# Shaping a minibinder against an ester cyclase

The target is an ester cyclase from Thermosporothrix, possibly a single domain of the protein. The binder is a helical minibinder of 94 residues.

Target sequence: MSSKAVVSQLVEAWNADDMVRFYDCFAEQCVFHSLEDFGLPPTLAGYRQIISAFVAGFSERRMTLLELVAQDERVAVLVREEGRHTGPWQGIAPTNKRVQFEEAAFYRLAHGKIVEWRLVANPAQLLHQLHS

Starting binder: SRDREIVKEAGRALRDPKVSDEDRQRALHAVLDVIARGGDHRFPLIQFISNNGPPYFNASIAAHIARLRARLGGDPLLRQALENLLQLARERQQ

Backbone model:
């Protein structure tokens, strides 16, 4: 399976709310570079923690692939994330607001699995939308 | 940056079984200081403390959280998040 196809499958799984298929895109030993900025382990376990928190906090989730660049085993994407704030998230009680924000992610693939992940995000964008 | 390294070191310390509880408590105080200095990561760091801090909460950490709530409470979302964290710290002592 091509590196582009694995990332497309990841997006499809997210939009289908199929979290088993979503996490299966990642190798068990995948390195998640951005997580230690938040005190989390840079592992799949740390990733499950942050993703589970977002899933618990937001319903009607949608990821739209805006840009994709692939070369060999590496894929970079720009995505638009959407959701509705219907559960507690990061200490913030549900506001019922709809949110939309963009993120860039960088993947490296090996043997049909993601083995390296790095996120570039602006968390202020989401937080601003939760303020009235 | 220095604050990024403080957070990374705190995460590693809380996960390391060889680190003393006193050192874990110092790490939690250091992350609370990072929250006080500001930045885009305040809410994720509050969540980090909520998820990983409770086994090590003590009166000093609860007092530190209370001071942050008083100082930063002009932001309604941040005040609520710090109130929830403080309640968790007080419940842990019961």
């Amino acid at each position: 399976m091509s590196s582009k196809a694995v990332v497309s499958q990841l997006v499809e799984a997210w939009n289908a709310d199929d979290m088993v298929r979503f996490y299966d895109c990642f190798a068990e030993q995948c390195v998640f570079h951005s997580l230690e900025d938040f005190g989390l382990p840079p592992t799949l376990a740390g990733y499950r923690q942050i993703i589970s928190a977002f899933v618990a906090g937001f319903s009607e989730r949608r990821m739209t692939l805006l840009e994709l660049v692939a070369q060999d085993e590496r894929v970079a994407v720009l995505v638009r994330e959407e959701g509705r704030h219907t559960g507690p998230w990061q200490g913030i009680a549900p506001t019922n607001k709809r949110v939309q924000f963009e993120e860039a992610a960088f993947y490296r693939l090996a043997h049909g699995k993601i083995v390296e992940w790095r996120l570039v995000a602006n968390p202020a964008q989401l937080l601003h939308q939760l303020h009235s | 940056s220095r604050d990024r390294e403080i957070v990374k070191e705190a995460g590693r310390a809380l996960r390391d079984p060889k680190v003393s509880d006193e050192d874990r408590q110092r790490a939690l105080h250091a992350v609370l200081d990072v929250i006080a200095r500001g930045g885009d990561h305040r809410f994720p760091l509050i969540q980090f403390i909520s998820n990983n801090g409770p086994p090590y909460f003590n009166a000093s950490i609860a007092a530190h959280i209370a001071r942050l709530r008083a100082r930063l409470g002009g932001d309604p979302l941040l005040r609520q998040a710090l109130e929830n964290l403080l309640q968790l710290a007080r419940e842990r002592q019961q």

The site has two main patches. In one, the target's acidic E36 and D37 lead into a largely nonpolar stretch, F38 to P41, facing binder helices 1 and 3. In the other, the target's Q90 to A93 loop and helical L127, L130 and H131 meet binder helices 3 and 5.

All structures and binding effects here are computed predictions, not experimental measurements. Each variant is made from, and compared with, the parent, meaning the best design so far. Mutations are always in the binder.

## 1. P44T/L45M

Q: What's the verdict on P44T/L45M?

A: Unfavourable, with weaker predicted binding. In the parent, both helix 3 residues rest against target F38, and P44 also meets target Q90. T44 keeps F38 but trades Q90 for target D37, while M45 only grazes D37. Distant hydrogen bonds to target H131 and A93 also disappear, suggesting that the binder shifts.

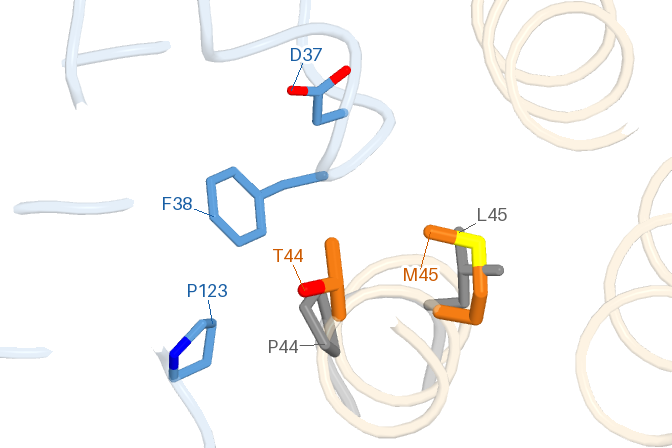
P44T/L45M near target D37, F38 and P123, with the old binder overlaid on the new pose, old side chains gray, new ones orange and target residues blue. Dashes in these pictures mark polar contacts in a single prediction; the text follows the consensus of the predictions, so the two can differ.

## 2. L45P/D75N

Q: Would L45P/D75N bind more weakly than the parent, or more strongly?

A: Far more weakly, the prediction says. The parent's L45 touches target F38, and its loop residue D75 hydrogen-bonds to target H131. The variant has no reliable bound structure. Proline may distort helix 3, but its effect cannot be separated from that of D75N.

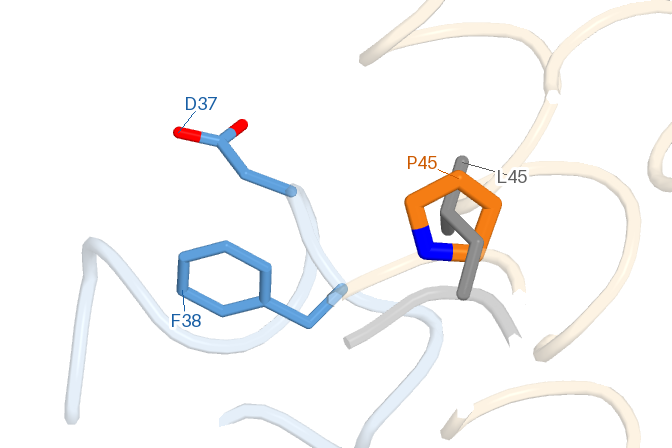
L45P overlaid on the parent's pose, beside target D37 and F38.

## 3. F43S/Q47Y

Q: How does F43S/Q47Y affect affinity?

A: Predicted affinity decreases sharply. On the parent's helix 3, F43 nestles against target Q90, I92 and L127, and Q47 hydrogen-bonds to the Q90 backbone. The variant cannot be placed with confidence. Serine probably gives up nonpolar packing, and tyrosine may be unable to reproduce glutamine's bond.

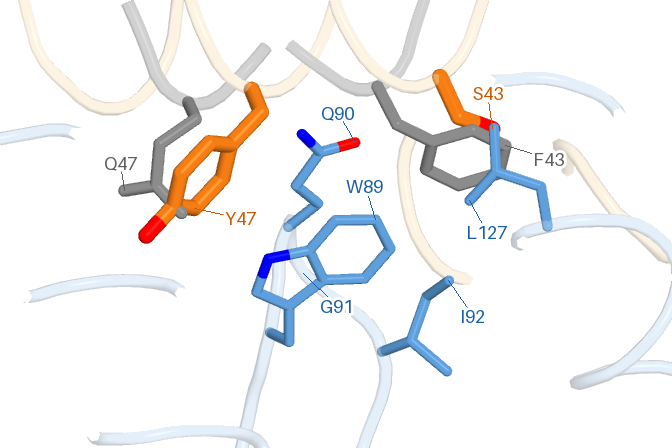
F43S/Q47Y with target W89 to I92 and L127.

## 4. R15F

Q: Could you please tell me whether R15F loses or gains affinity?

A: It gains a great deal of predicted affinity and becomes the parent. On helix 1, R15 forms a salt bridge with target E36, hydrogen-bonds to the target G39 backbone and touches target P41. F15 gives up the polar bonds and lies against target L40 and P41. Binder F48 now reaches L40 too, and binder N52 hydrogen-bonds to target Q49. Covering this nonpolar surface is plausibly worth more than polar bonds that compete with water.

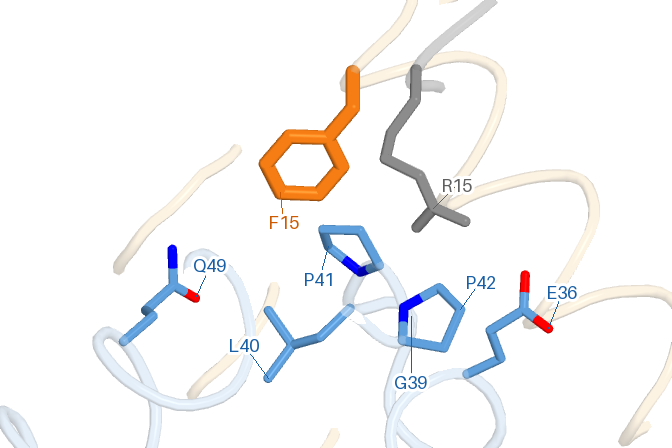
R15F with target E36, G39 to P42 and Q49.

## 5. A81V

Q: Could A81V give the binder a tighter hold?

A: No, the modelled hold is much looser. Either residue on helix 5 sits against target G91, but with valine, binder Q47 and Q80 lose their hydrogen bonds to the backbones of target Q90 and A93. Q47 bonds to the Q90 side chain instead. The branched valine probably wedges the helix away from the loop.

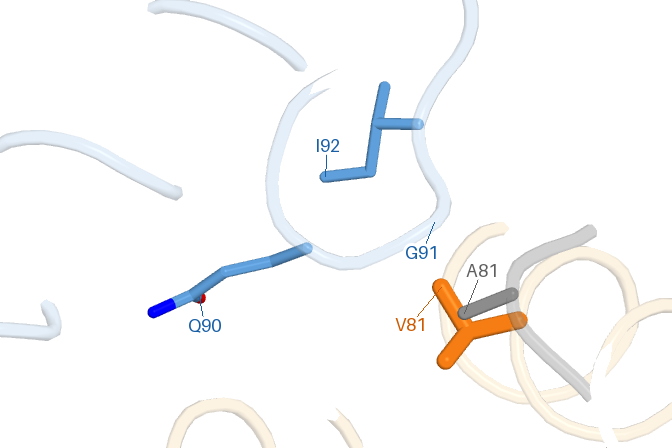
A81V facing target Q90, G91 and I92.

## 6. G11F/Q80N

Q: Plainly, does G11F/Q80N help or harm binding?

A: It harms predicted binding badly. The parent's G11, on helix 1, just brushes target G39, while Q80, on helix 5, bonds to the target A93 backbone. No trustworthy complex emerges, so we can only suppose that phenylalanine crowds the target or that the shorter asparagine falls short of it.

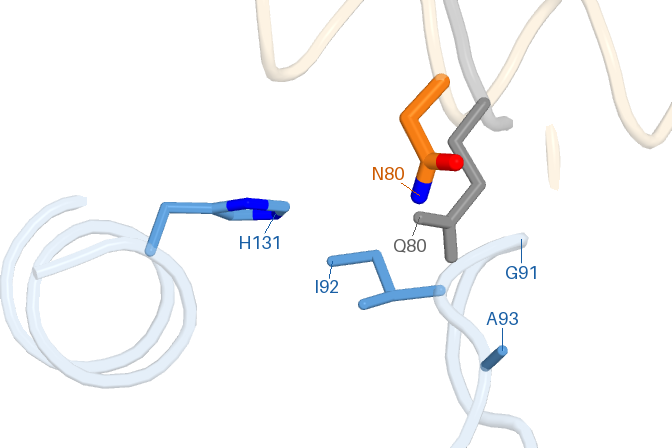
Q80N near target G91, I92, A93 and H131.

## 7. P44N

Q: What's the verdict on P44N?

A: Neutral. Predicted binding is about the same, and the parent stays. N44 keeps proline's contact with target F38 and replaces packing against target Q90 with a hydrogen bond. Proline appears dispensable here, perhaps as long as both partners stay engaged.

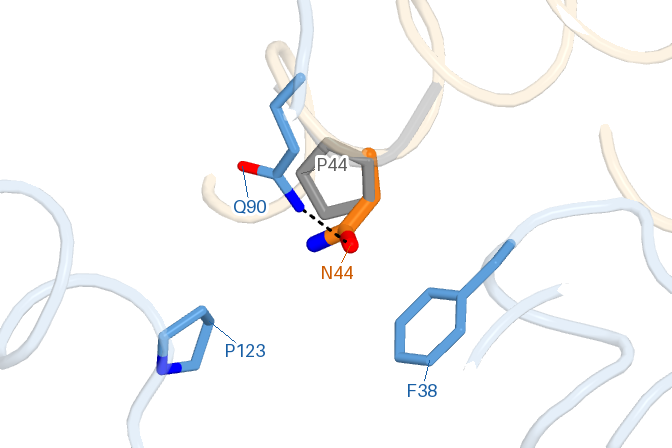
P44N with target F38, Q90 and P123.

## 8. Q47N/F48Y

Q: Would Q47N/F48Y make binding weaker or stronger?

A: Much weaker, by prediction. In the parent, Q47 bonds to the target Q90 backbone and F48 covers target G39 and L40. The variant's placement is uncertain. A shorter amide might miss the backbone, and an added hydroxyl might suit the nonpolar patch poorly.

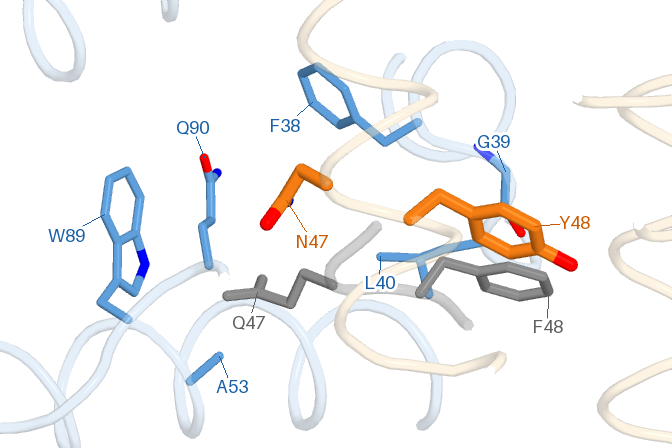
Q47N/F48Y with target F38 to L40, A53, W89 and Q90.

## 9. G11R/P76Y

Q: What effect does G11R/P76Y have on affinity?

A: Computed affinity falls steeply. The parent's G11 lies at the edge of contact with target G39, and its P76, on helix 5, has no consistent partner. With no dependable structure for the variant, contacts do not explain the loss. Position 11 may lack room, though neither large residue is tested there alone.

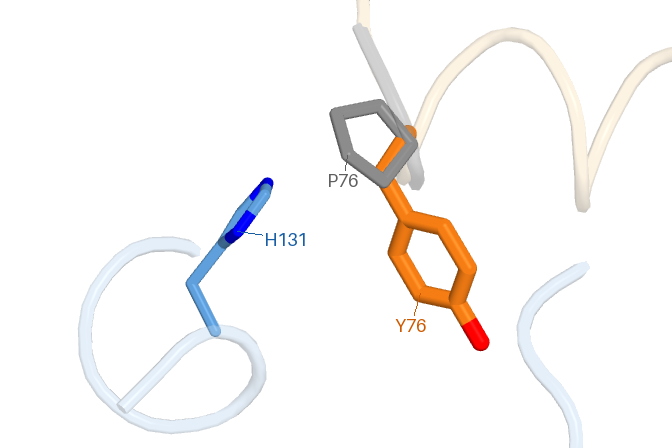
P76Y overlaid on the parent's pose, near target H131.

## 10. H41F/F48L

Q: Would you kindly say whether H41F/F48L loses or gains affinity?

A: It gains predicted affinity, and both mutations join R15F in the parent. Loop residue H41 touches target F38, whereas F41 spans target D37 and F38. L48 keeps phenylalanine's contacts with target G39 and L40, while binder V7 and L45 ease off F38. A less polar ring at 41 or a trimmer fit at 48 could be responsible.

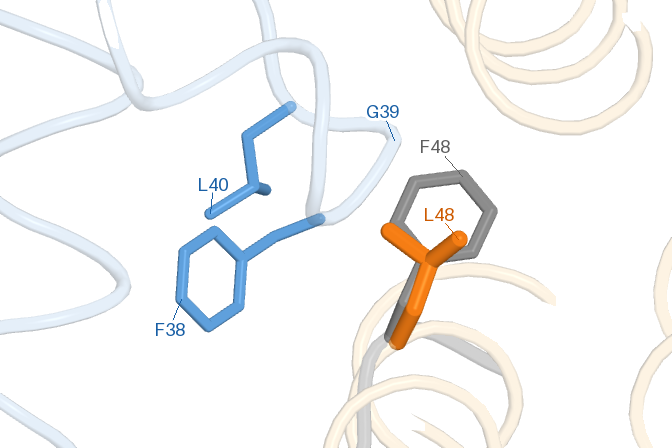
F48L beside target F38, G39 and L40.

## 11. F15R

Q: Could F15R tighten the binder's hold?

A: No, a far looser hold is predicted. Arginine recovers its salt bridge to target E36 and its bond to the target G39 backbone. However, binder positions 15 and 48 both lose target L40, and binder N52 loses target Q49. This reversal supports the value of nonpolar packing at 15 in a second background.

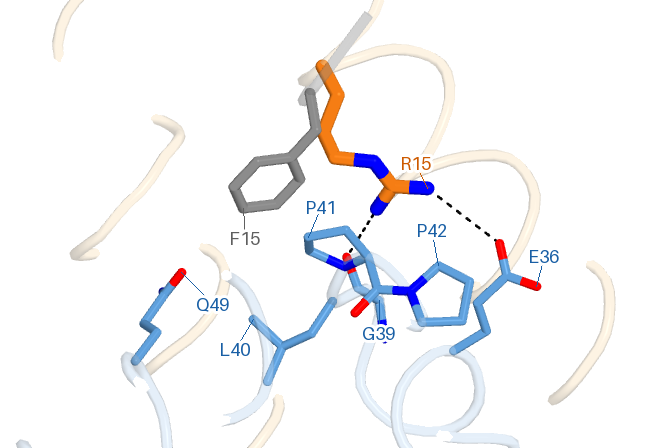
F15R with target E36, G39 to P42 and Q49.

## 12. R12Q

Q: Put simply, does R12Q help or harm?

A: Neither, really, in the prediction, so the parent keeps R12. Its salt bridge from helix 1 to target E36 dwindles to a glancing contact with glutamine, while binder D40 and F41 pick up target A124 and P123, respectively. Either the bridge contributes little or these contacts compensate.

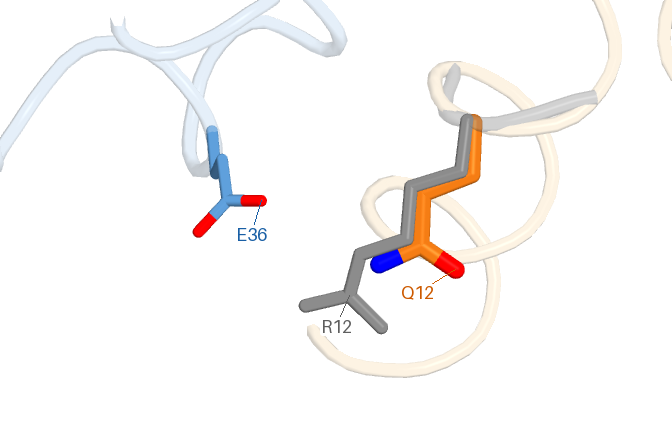
R12Q beside target E36.

## 13. S50M/N51T

Q: What's the verdict on S50M/N51T?

A: Favourable: predicted binding improves, and this variant becomes the parent. On helix 3, S50 has no lasting partner and N51 only skims target Q49. Now M50 reaches target G91 and T51 settles against Q49. Binder F41, Q47 and L77 add contacts with target P123, A53 and L130, respectively. Broader packing probably explains the gain, though neither mutation can be credited alone.

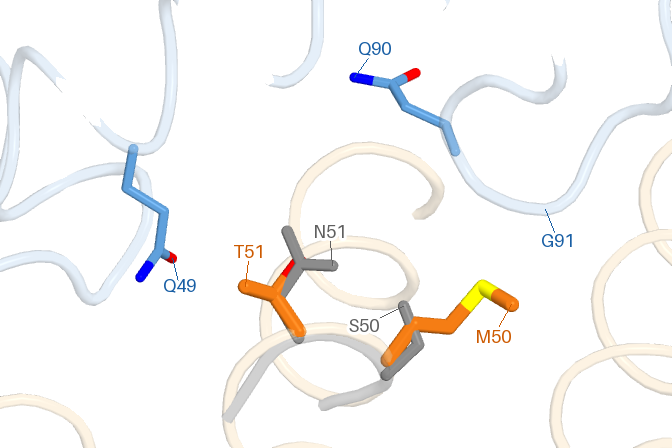
S50M/N51T with target Q49, Q90 and G91.

## 14. F15L/L77W

Q: Would F15L/L77W bind more weakly or more strongly than the parent?

A: It is expected to bind far more weakly. L15 keeps target P41 but loses L40. On helix 5, W77 retains leucine's contacts with target I92 and H131 but loses L130. The salt bridge to target E36 also passes from binder R12 to K8. Leucine may be too short at 15, tryptophan too bulky at 77, or both.

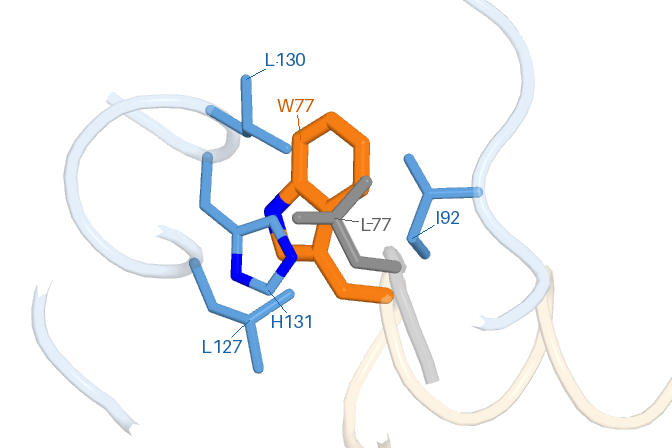
L77W among target I92, L127, L130 and H131.

## 15. V7I/L48F

Q: How does V7I/L48F change affinity?

A: Predicted affinity decreases. On helix 1, valine and isoleucine alike only graze target E36 to G39, and either residue at 48 covers target G39 and L40. The contacts offer no explanation. The result fits a preference for leucine at 48, but V7I could also contribute.

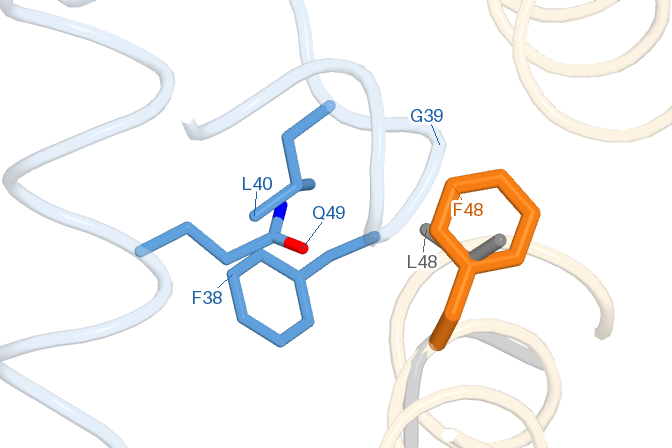
L48F with target F38, G39, L40 and Q49.

## 16. F43Y/L48Y

Q: May I ask whether F43Y/L48Y loses or gains affinity?

A: It loses much predicted affinity. Y43 keeps target Q90, I92 and L127, and Y48 keeps target G39 and L40, even adding a hydrogen bond to the G39 backbone. Elsewhere, binder L77 loses target L130, and binder Q80 loses target I92. Burying the hydroxyls may cost more than the new bond repays, or the added bulk may displace helix 5.

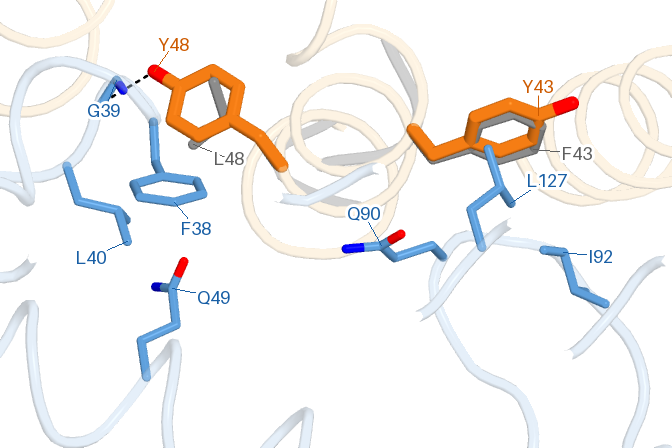
F43Y/L48Y with target F38 to L40, Q49, Q90, I92 and L127.

## What this target wants

The best design is variant 13, which carries R15F/H41F/F48L/S50M/N51T. It is predicted to bind far better than the starting binder, with a confidently modelled interface.

Final binder: SRDREIVKEAGRALFDPKVSDEDRQRALHAVLDVIARGGDFRFPLIQLIMTNGPPYFNASIAAHIARLRARLGGDPLLRQALENLLQLARERQQ

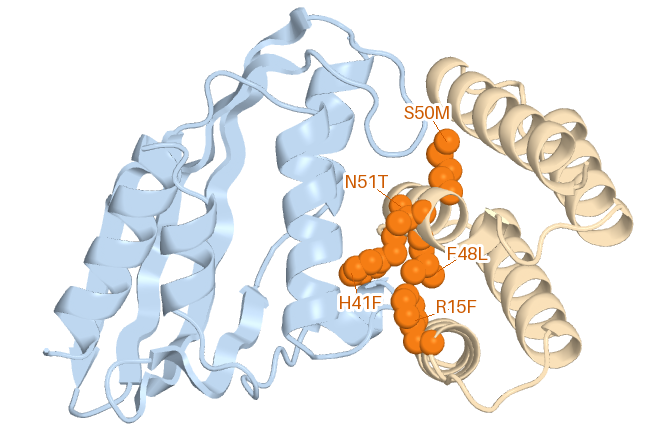
The final complex, with the target pale blue, the binder pale orange and the mutated side chains shown as orange spheres.

Most clearly, the predictions favour phenylalanine at binder position 15, covering target L40 and P41. They also favour two binder pairs, each introduced together: F41 with L48 along target D37 to L40, and M50 with T51 against target G91 and Q49.

Around the target's Q90 to A93 loop, the favoured design keeps nonpolar F43 and L77 against target I92 and a small A81 against target G91. The amides of binder Q47, Q80 and N84 hydrogen-bond to that loop's backbone, though N84 is never varied. Binder position 12 tolerates glutamine, and 44 tolerates asparagine.

The predictions argue against arginine at binder position 15 and valine at 81. Less certainly, because the evidence comes from paired mutations, they discourage bulk at 11, proline at 45, serine at 43, tyrosine at 43, 47 or 48, shorter amides at 47 or 80, and tryptophan at 77. Overall, they favour well-fitted nonpolar packing that leaves the hydrogen bonds to that target loop intact.